An exposed β-strand edge beside a patch of nonpolar side chains poses a double chemical problem. A binder must replace the water on the strand's backbone with well-aligned hydrogen bonds while fitting its own side chains against the oily surface. Here the site belongs to a DUF1990 domain-containing protein from Deinococcus, and the partner is a 75-residue minibinder.

Target sequence: MTVYFSKPEAIALERHLETLKEAPLSFPSLEYAREHYHRDFVEFKVGQGDAAFKRAKVSLQAWSQFNLGWTFAVPQGRRLAVCINVLGLWVLAPHRMMDLRESPRYYRAVLGTLKGNPLSGVEVFEVSLSPFNEVMVRIESYAEPQGIYKLFGWWVRKLQLKVFQSFQARMTTSTVH

Starting binder: QAALEIDDDDENVVELDAILGPDYRPSPRQLLLAILLALLAAGGGNVESVVITLFVRDNGERVLRIRVRRRRRRR

Computed backbone of the complex, before any changes:
């Protein structure tokens, strides 16, 4: 597990992600995670119509759900470093993009955890535009604490749910013009 | 310690690597917090040892490593 005593610069995180370029996922597969790991999800309506869908999609594509000040994310290729401030320390949670699907009415991104992440499992980010023009965002995770880190891993999972709830609040109060 | 049989105890050894910025010195509070996080990651009770090392990696990163070994219960 890696932490930083001060907020790391993007270039430092990109360099660290380079060392994980060939790192395997910390779990066997998406199917295994869905079958054996603890499931949580948040689902909410963010508006109606194509404009609302595009705004929600752009937010997820930019990883805006992690950009809360006490959390942030730095992408490099198909990897993502999420940093979480825990009582003044920046805990590194490295991920890999496992799947990306996009169409005019749908977007789905799947992140899997890499070695050194406090959690093991997957996070699924979806936005869809229904036939009735409702825009729905769904954030779903299948995760467990990695190895013997149960207490710390469960705390990090609580912070993750707080991240998703904070994003939900921002998206439902933002009536972008 | 003479016995270095750490490998069979990967489940009993937790390493936390704290990366220091250039010229950065952790406050006593930050150091204590890093130690507390390492202990929490080790699962709490039954700690046999805590070892703190400071070193520089080949890539120039300054690393404070906290290694926590849990006591193995025996019958």
């Amino acid at each position: 597990m890696t932490v930083y005593f001060s907020k790391p610069e993007a270039i430092a995180l990109e360099r660290h992600l380079e060392t994980l370029k060939e790192a395997p996922l910390s779990f066997p597969s998406l199917e295994y995670a869905r079958e054996h790991y603890h499931r949580d999800f948040v689902e909410f309506k963010v508006g109606q119509g194509d404009a609302a869908f595009k705004r929600a999609k752009v937010s997820l594509q930019a990883w805006s759900q992690f950009n809360l000040g006490w959390t942030f994310a730095v992408p490099q290729g198909r990897r993502l470093a999420v940093c979480i401030n825990v009582l003044g320390l920046w805990v590194l949670a490295p991920h890999r993009m496992m799947d990306l699907r996009e169409s005019p009415r749908y977007y789905r991104a799947v992140l899997g955890t890499l070695k050194g992440n406090p959690l093991s499992g997957v996070e699924v980010f979806e936005v869809s535009l229904s036939p009735f023009n409702e825009v729905m965002v769904r954030i779903e995770s299948y995760a467990e604490p990695q190895g013997i880190y149960k207490l710390f891993g469960w705390w990090v999972r609580k912070l993750q749910l707080k991240v998703f709830q904070s994003f939900q609040a921002r998206m439902t109060t933002s009536t972008v013009h | 310690q003479a016995a270095l049989e750490i490998d069979d105890d990967d489940e009993n050894v937790v390493e936390l690597d704290a990366i220091l910025g250039p010229d950065y010195r952790p406050s006593p509070r930050q150091l204590l917090l890093a130690i507390l996080l390492a202990l929490l990651a080790a699962g709490g009770g039954n700690v046999e040892s805590v070892v703190i090392t400071l070193f520089v990696r080949d890539n120039g990163e300054r690393v404070l490593r906290i290694r926590v070994r849990r006591r193995r219960r025996r019958r």

All structures and effects on binding described here come from a predictive model, not from laboratory measurements.

At the start, the binder's first strand pairs with target Met1, Val3 and Phe5, and its second helix lies against target Phe5, Leu87, Leu89 and Phe152. Each mutant is made from the running best and compared with it. Mutations always refer to the binder.

Asp17Leu changes a first-strand residue whose backbone hydrogen-bonds to target Met1 and Val3. The mutant ranks lower, and the model cannot place it with confidence. Leucine has the same backbone groups, so the side chain presumably matters indirectly, though no contact shows how.

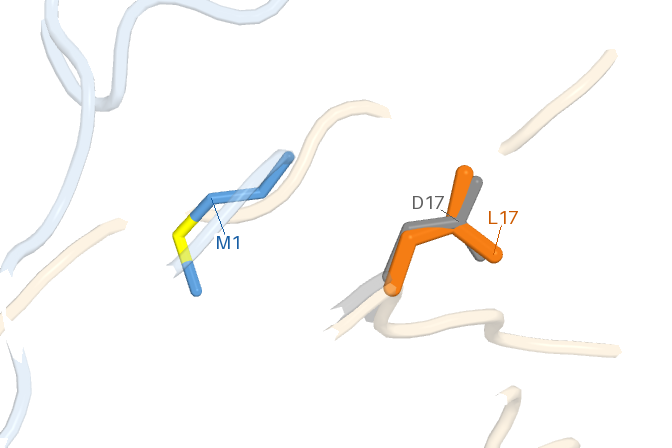
Asp17Leu near target Met1, with the old side chain gray, the new one orange and target residues blue. In every panel, a dashed line is a polar contact in that particular model; the text counts only contacts that most of the models share.

Glu15Val, on the same strand, replaces a residue that only grazes target Met1. This mutant is predicted to bind more tightly and becomes the running best. Val15 makes a backbone hydrogen bond with Met1. Valine's β-branched side chain favors an extended backbone, which probably helps lengthen the strand pairing.

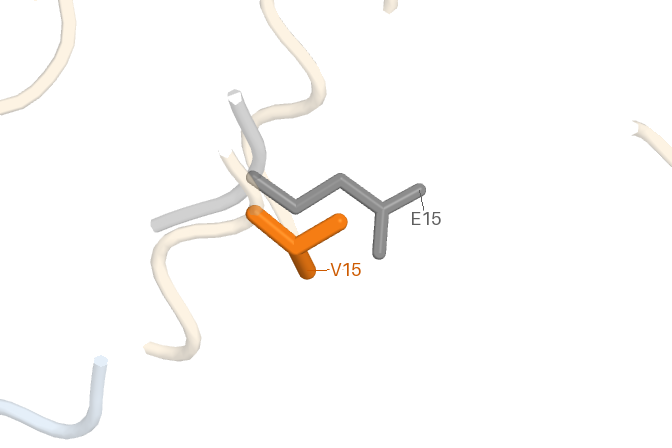
Glu15Val, with no target residue near enough to draw.

Leu40Ile alters the second helix where it lightly brushes target Phe152 and Trp155. The mutant is expected to be a weaker binder, so leucine stays. Ile40 rests against Phe152, and binder Leu31 gains contact with target Phe5. These contacts do not explain the decline, but β-branching tends to suit a helix less well than a strand.

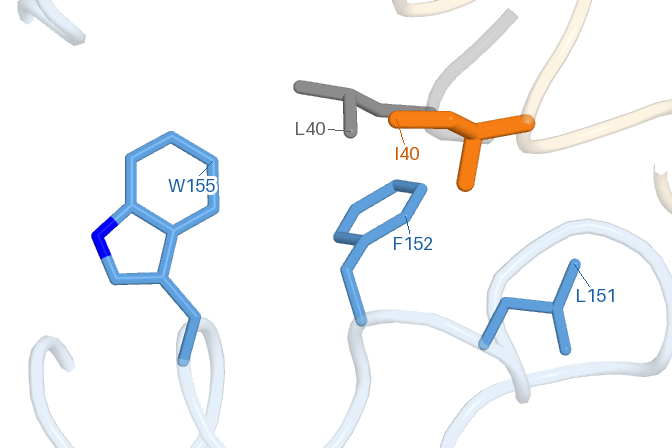
Leu40Ile with target Leu151, Phe152 and Trp155.

Arg70Gly removes a third-strand side chain that lies against target Ile148. It ranks lower and is dropped. Gly70 has no lasting target contact, and the interface shifts: binder Ala41 trades target Tyr149 for Ile148, binder Leu16 loses target Val3, and binder Gln30 gains target Gly88 and Leu89. Arginine's long aliphatic stem likely provides useful packing, and glycine may also loosen the strand.

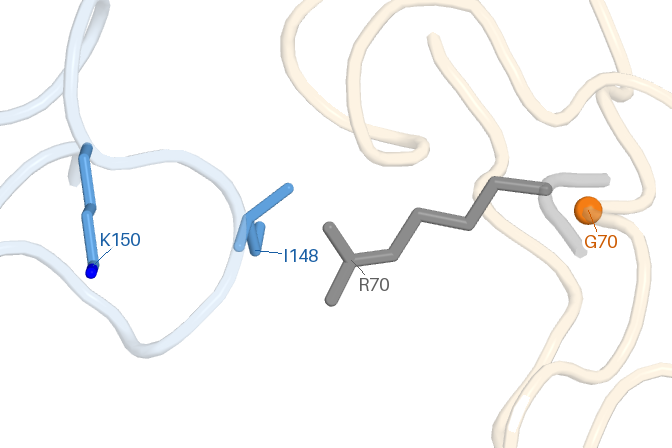
Arg70Gly with target Ile148 and Lys150.

Leu16Phe enlarges a first-strand side chain nestled against target Met1 and Val3. The mutant ranks far lower, with no reliable bound arrangement. A rigid aromatic ring may be too bulky for this space beside the paired backbones, and Leu16 is retained.

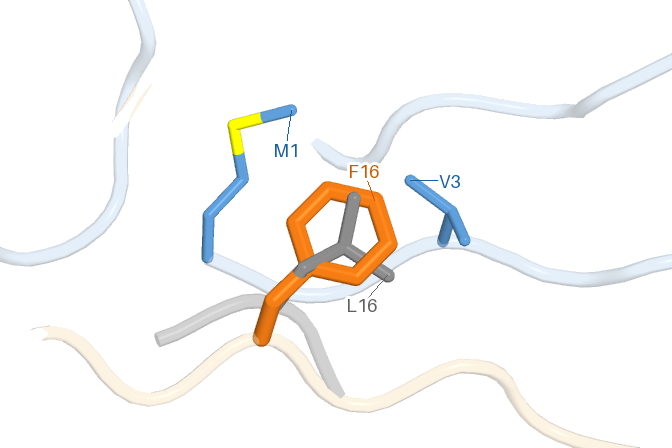
Leu16Phe with target Met1 and Val3.

Leu37Phe makes the same exchange in the second helix, where the leucine touches target Phe152. The mutant is predicted to bind far more tightly and takes over as the running best. Phe37 contacts target Val86, Leu89, Phe152 and Trp155, while binder Gln30 gains Leu89. The ring appears to fill a broad nonpolar hollow that leucine only partly occupies. The value of a larger side chain thus depends on the room around it.

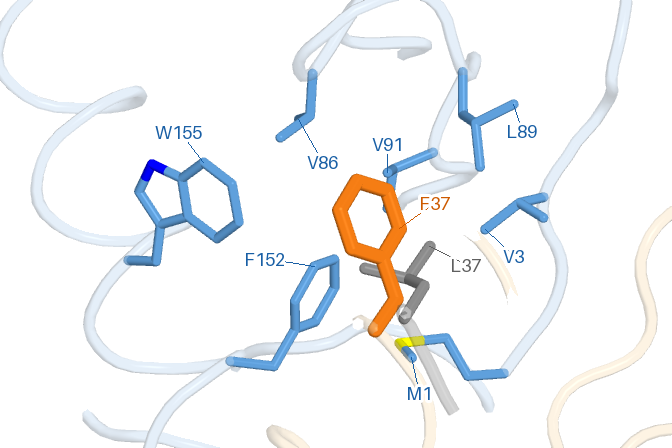
Leu37Phe among target Met1, Val3, Val86, Leu89, Val91, Phe152 and Trp155.

Asn12Arg changes a first-helix residue with no persistent target contact. A weaker binder is expected, and the mutant is set aside. Arg12 also stays clear of the target. Binder Phe37 loses target Phe152 and Trp155, and binder Leu64 loses target Phe5, although binder Leu40 gains target Ile148. Any effect seems indirect, and its route is unclear.

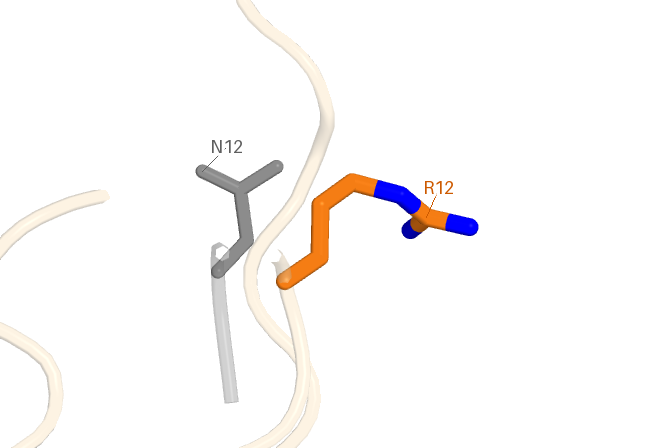
Asn12Arg, with no target residue within drawing range.

Leu40Ile is next made in the Phe37 background, where Leu40 contacts target Leu151, Phe152 and Trp155 and forms a backbone hydrogen bond with Leu151. This mutant is predicted to bind more weakly. Ile40 keeps its packing on Leu151 and Phe152 but loses Trp155 and the hydrogen bond. Elsewhere, binder Phe37 gains target Leu87 and binder Leu64 loses target Phe5. Both backgrounds favor leucine, suggesting that shape and helix preference matter even between isomers.

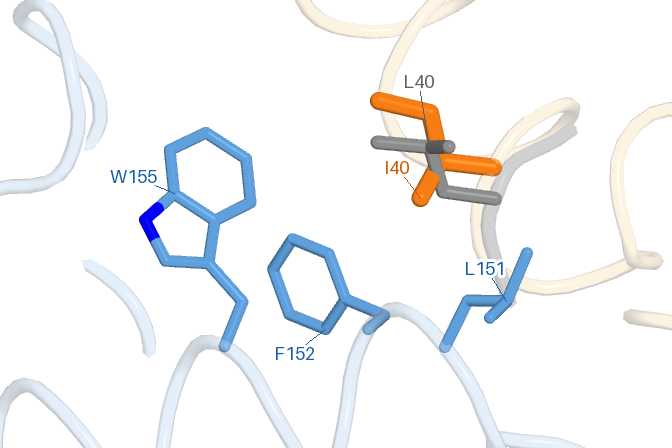
Leu40Ile in the Phe37 background, with target Leu151, Phe152 and Trp155.

Glu11Pro, Val14Ala and Leu64Met come together. Glu11, in the first helix, skims target Ile148; Val14, in the first strand, lies against Ile148 and Tyr149; and Leu64, in the third strand, touches target Phe5. The combination ranks lower and is not kept. Met64 still meets Phe5, but Pro11 and Ala14 make no regular target contact. Binder Phe37 loses target Phe152 and Trp155, while binder Gln30 gains a hydrogen bond to target Gly88 and binder Leu40 reaches Ile148. Shortening Val14 is a plausible cause, but the mutations are not separated.

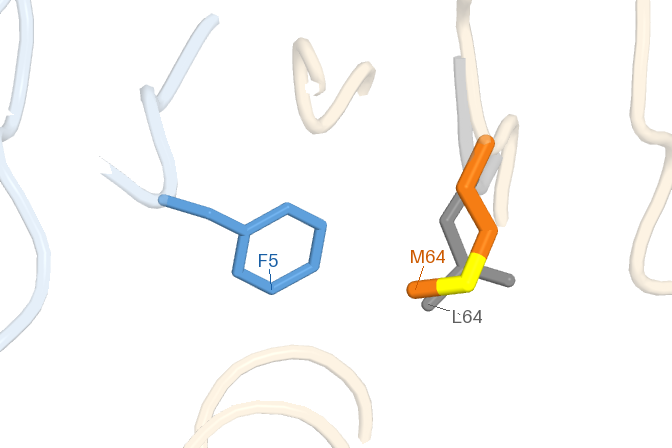
Leu64Met with target Phe5.

Asn59Ser shortens a loop residue that makes no consistent contact with the target. The mutant ranks about the same, leaving the running best in place. Ser59 touches target Arg15, but a small contact at the rim evidently adds little.

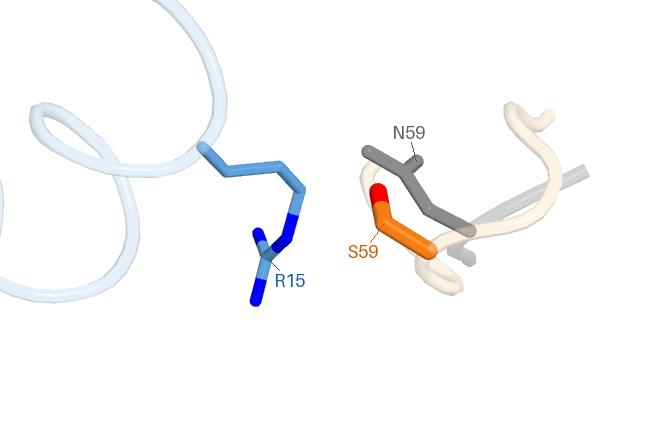
Asn59Ser with target Arg15.

Ile6Phe, Leu31Lys and Gly45Pro form the next mutant. Neither Ile6 in the first helix nor Gly45 in a loop holds a target contact, and Leu31 in the second helix just brushes target Phe5. The mutant is expected to be a much weaker binder and is discarded. The model finds no trustworthy placement for it. Proline could forbid a turn that glycine allows, or phenylalanine could crowd its neighbors, but no single cause is established.

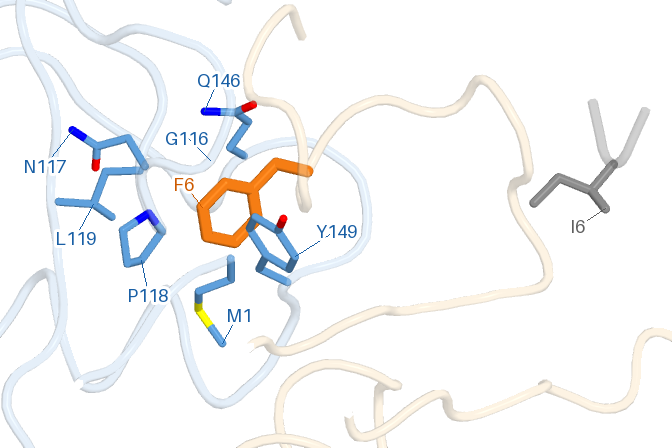
Ile6Phe, overlaid on the earlier design's pose, with target Met1, Gly116, Asn117, Pro118, Leu119, Gln146 and Tyr149.

Asn12Arg, Leu20Ala and Leu31Lys are then combined. Asn12 lies away from the target, Leu20 in the first strand rests on target Phe5, and Leu31 grazes that ring. This mutant is predicted to bind more tightly, and all three mutations enter the running best. Arg12 remains out of contact, and Ala20 and Lys31 touch Phe5 only lightly, so the contacts leave the gain unexplained. Asn12Arg ranks lower alone, and Leu31Lys also appears in the preceding mutant, which suggests that context matters. None of the three can be credited individually.

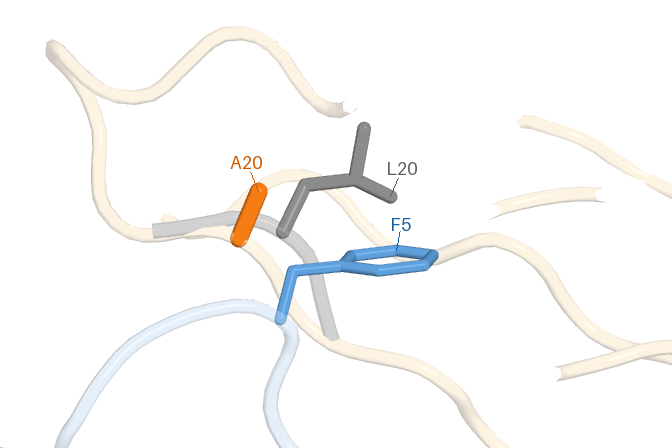
Leu20Ala with target Phe5.

Leu4Glu puts a charge in the first helix, at a position with no sustained target contact. Predicted binding is essentially unchanged, and Leu4 stays. Glu4 does not engage the target either, which probably explains the tolerance.

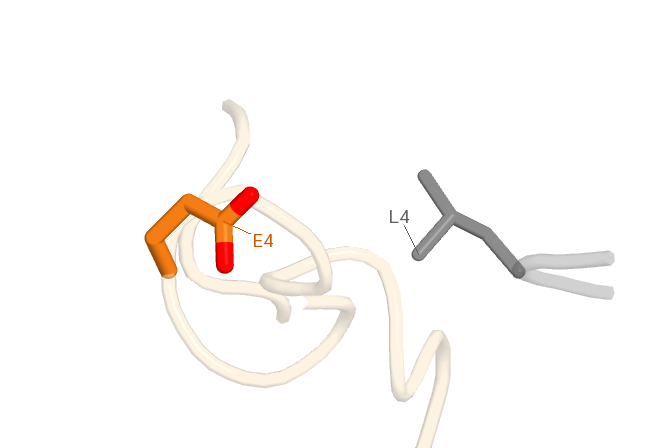
Leu4Glu, with the old binder overlaid on the new pose and no target residue near enough to draw.

Ile19Val, Pro26Lys and Glu61Ala are made together. Ile19, in the first strand, packs against target Thr2 and Tyr4 and hydrogen-bonds through its backbone to Val3 and Phe5. Pro26, in a loop, rests on Phe5, and Glu61, in the third strand, skims target Tyr4 and Ala12. The mutant ranks far lower and is dropped. Val19 keeps the hydrogen bonds and Tyr4 but loses Thr2. Lys26 and Ala61 make no lasting target contact, and binder Arg70 loses target Ile148. Thinner packing along the target strand and the loss of proline's rigidity may both contribute, though their shares are unknown.

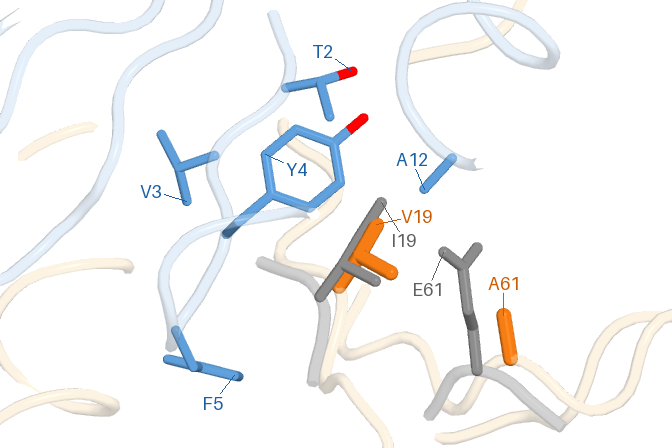
Ile19Val and Glu61Ala with target Thr2, Val3, Tyr4, Phe5 and Ala12.

Leu33Arg replaces a second-helix residue lying against target Leu87 and Leu89. The mutant is expected to bind about as well, so the running best stands. Arg33 keeps the Leu89 contact and hydrogen-bonds to the backbone of Leu87. The new polar bond may offset the lost nonpolar packing.

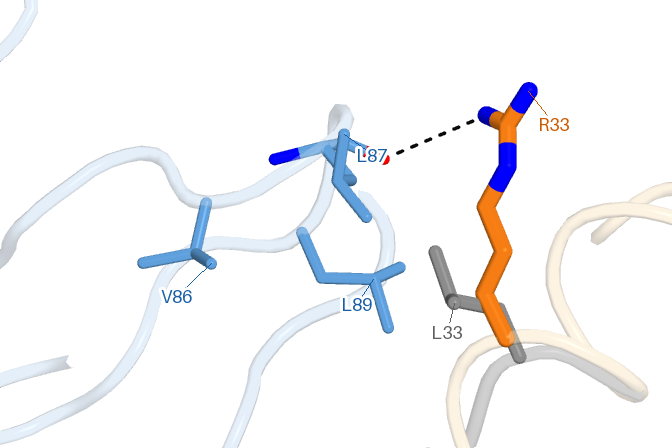
Leu33Arg with target Val86, Leu87 and Leu89.

The best design overall carries Asn12Arg, Glu15Val, Leu20Ala, Leu31Lys and Leu37Phe. It ranks far higher than the start, and its interface is modelled with confidence.

Final binder: QAALEIDDDDERVVVLDAIAGPDYRPSPRQKLLAILFALLAAGGGNVESVVITLFVRDNGERVLRIRVRRRRRRR

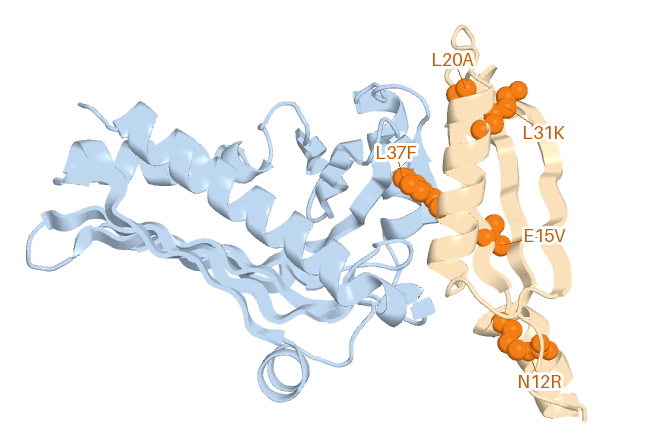
The final complex, with the target pale blue, the binder pale orange and side chains that differ from the start as orange spheres.

The predictions favor a binder that pairs with the target's N-terminal strand and covers the nonpolar surface beside it. Binder positions 15, 17 and 19 supply the backbone hydrogen bonds, with strand-forming valine preferred to glutamate at 15 and aspartate preferred to leucine at 17. Leu16 and Ile19 add aliphatic packing, while binder Ala18, Tyr24, Pro26, Gln30, Ala34 and Leu64 surround target Phe5.

On the second helix, the largest predicted gain comes from an aromatic ring at 37, which in the final design meets target Val86, Leu87 and Leu89. Position 40 favors leucine against target Phe152, and position 33 accepts leucine or arginine. Binder Val14 and Arg70 cover target Ile148, and binder Ala41 meets target Tyr149.

The predictions argue against phenylalanine at 16, isoleucine at 40 and glycine at 70. More tentatively, since these were changed only in groups, they discourage shortening Val14 or Ile19, replacing Pro26, or introducing phenylalanine at 6 or proline at 45.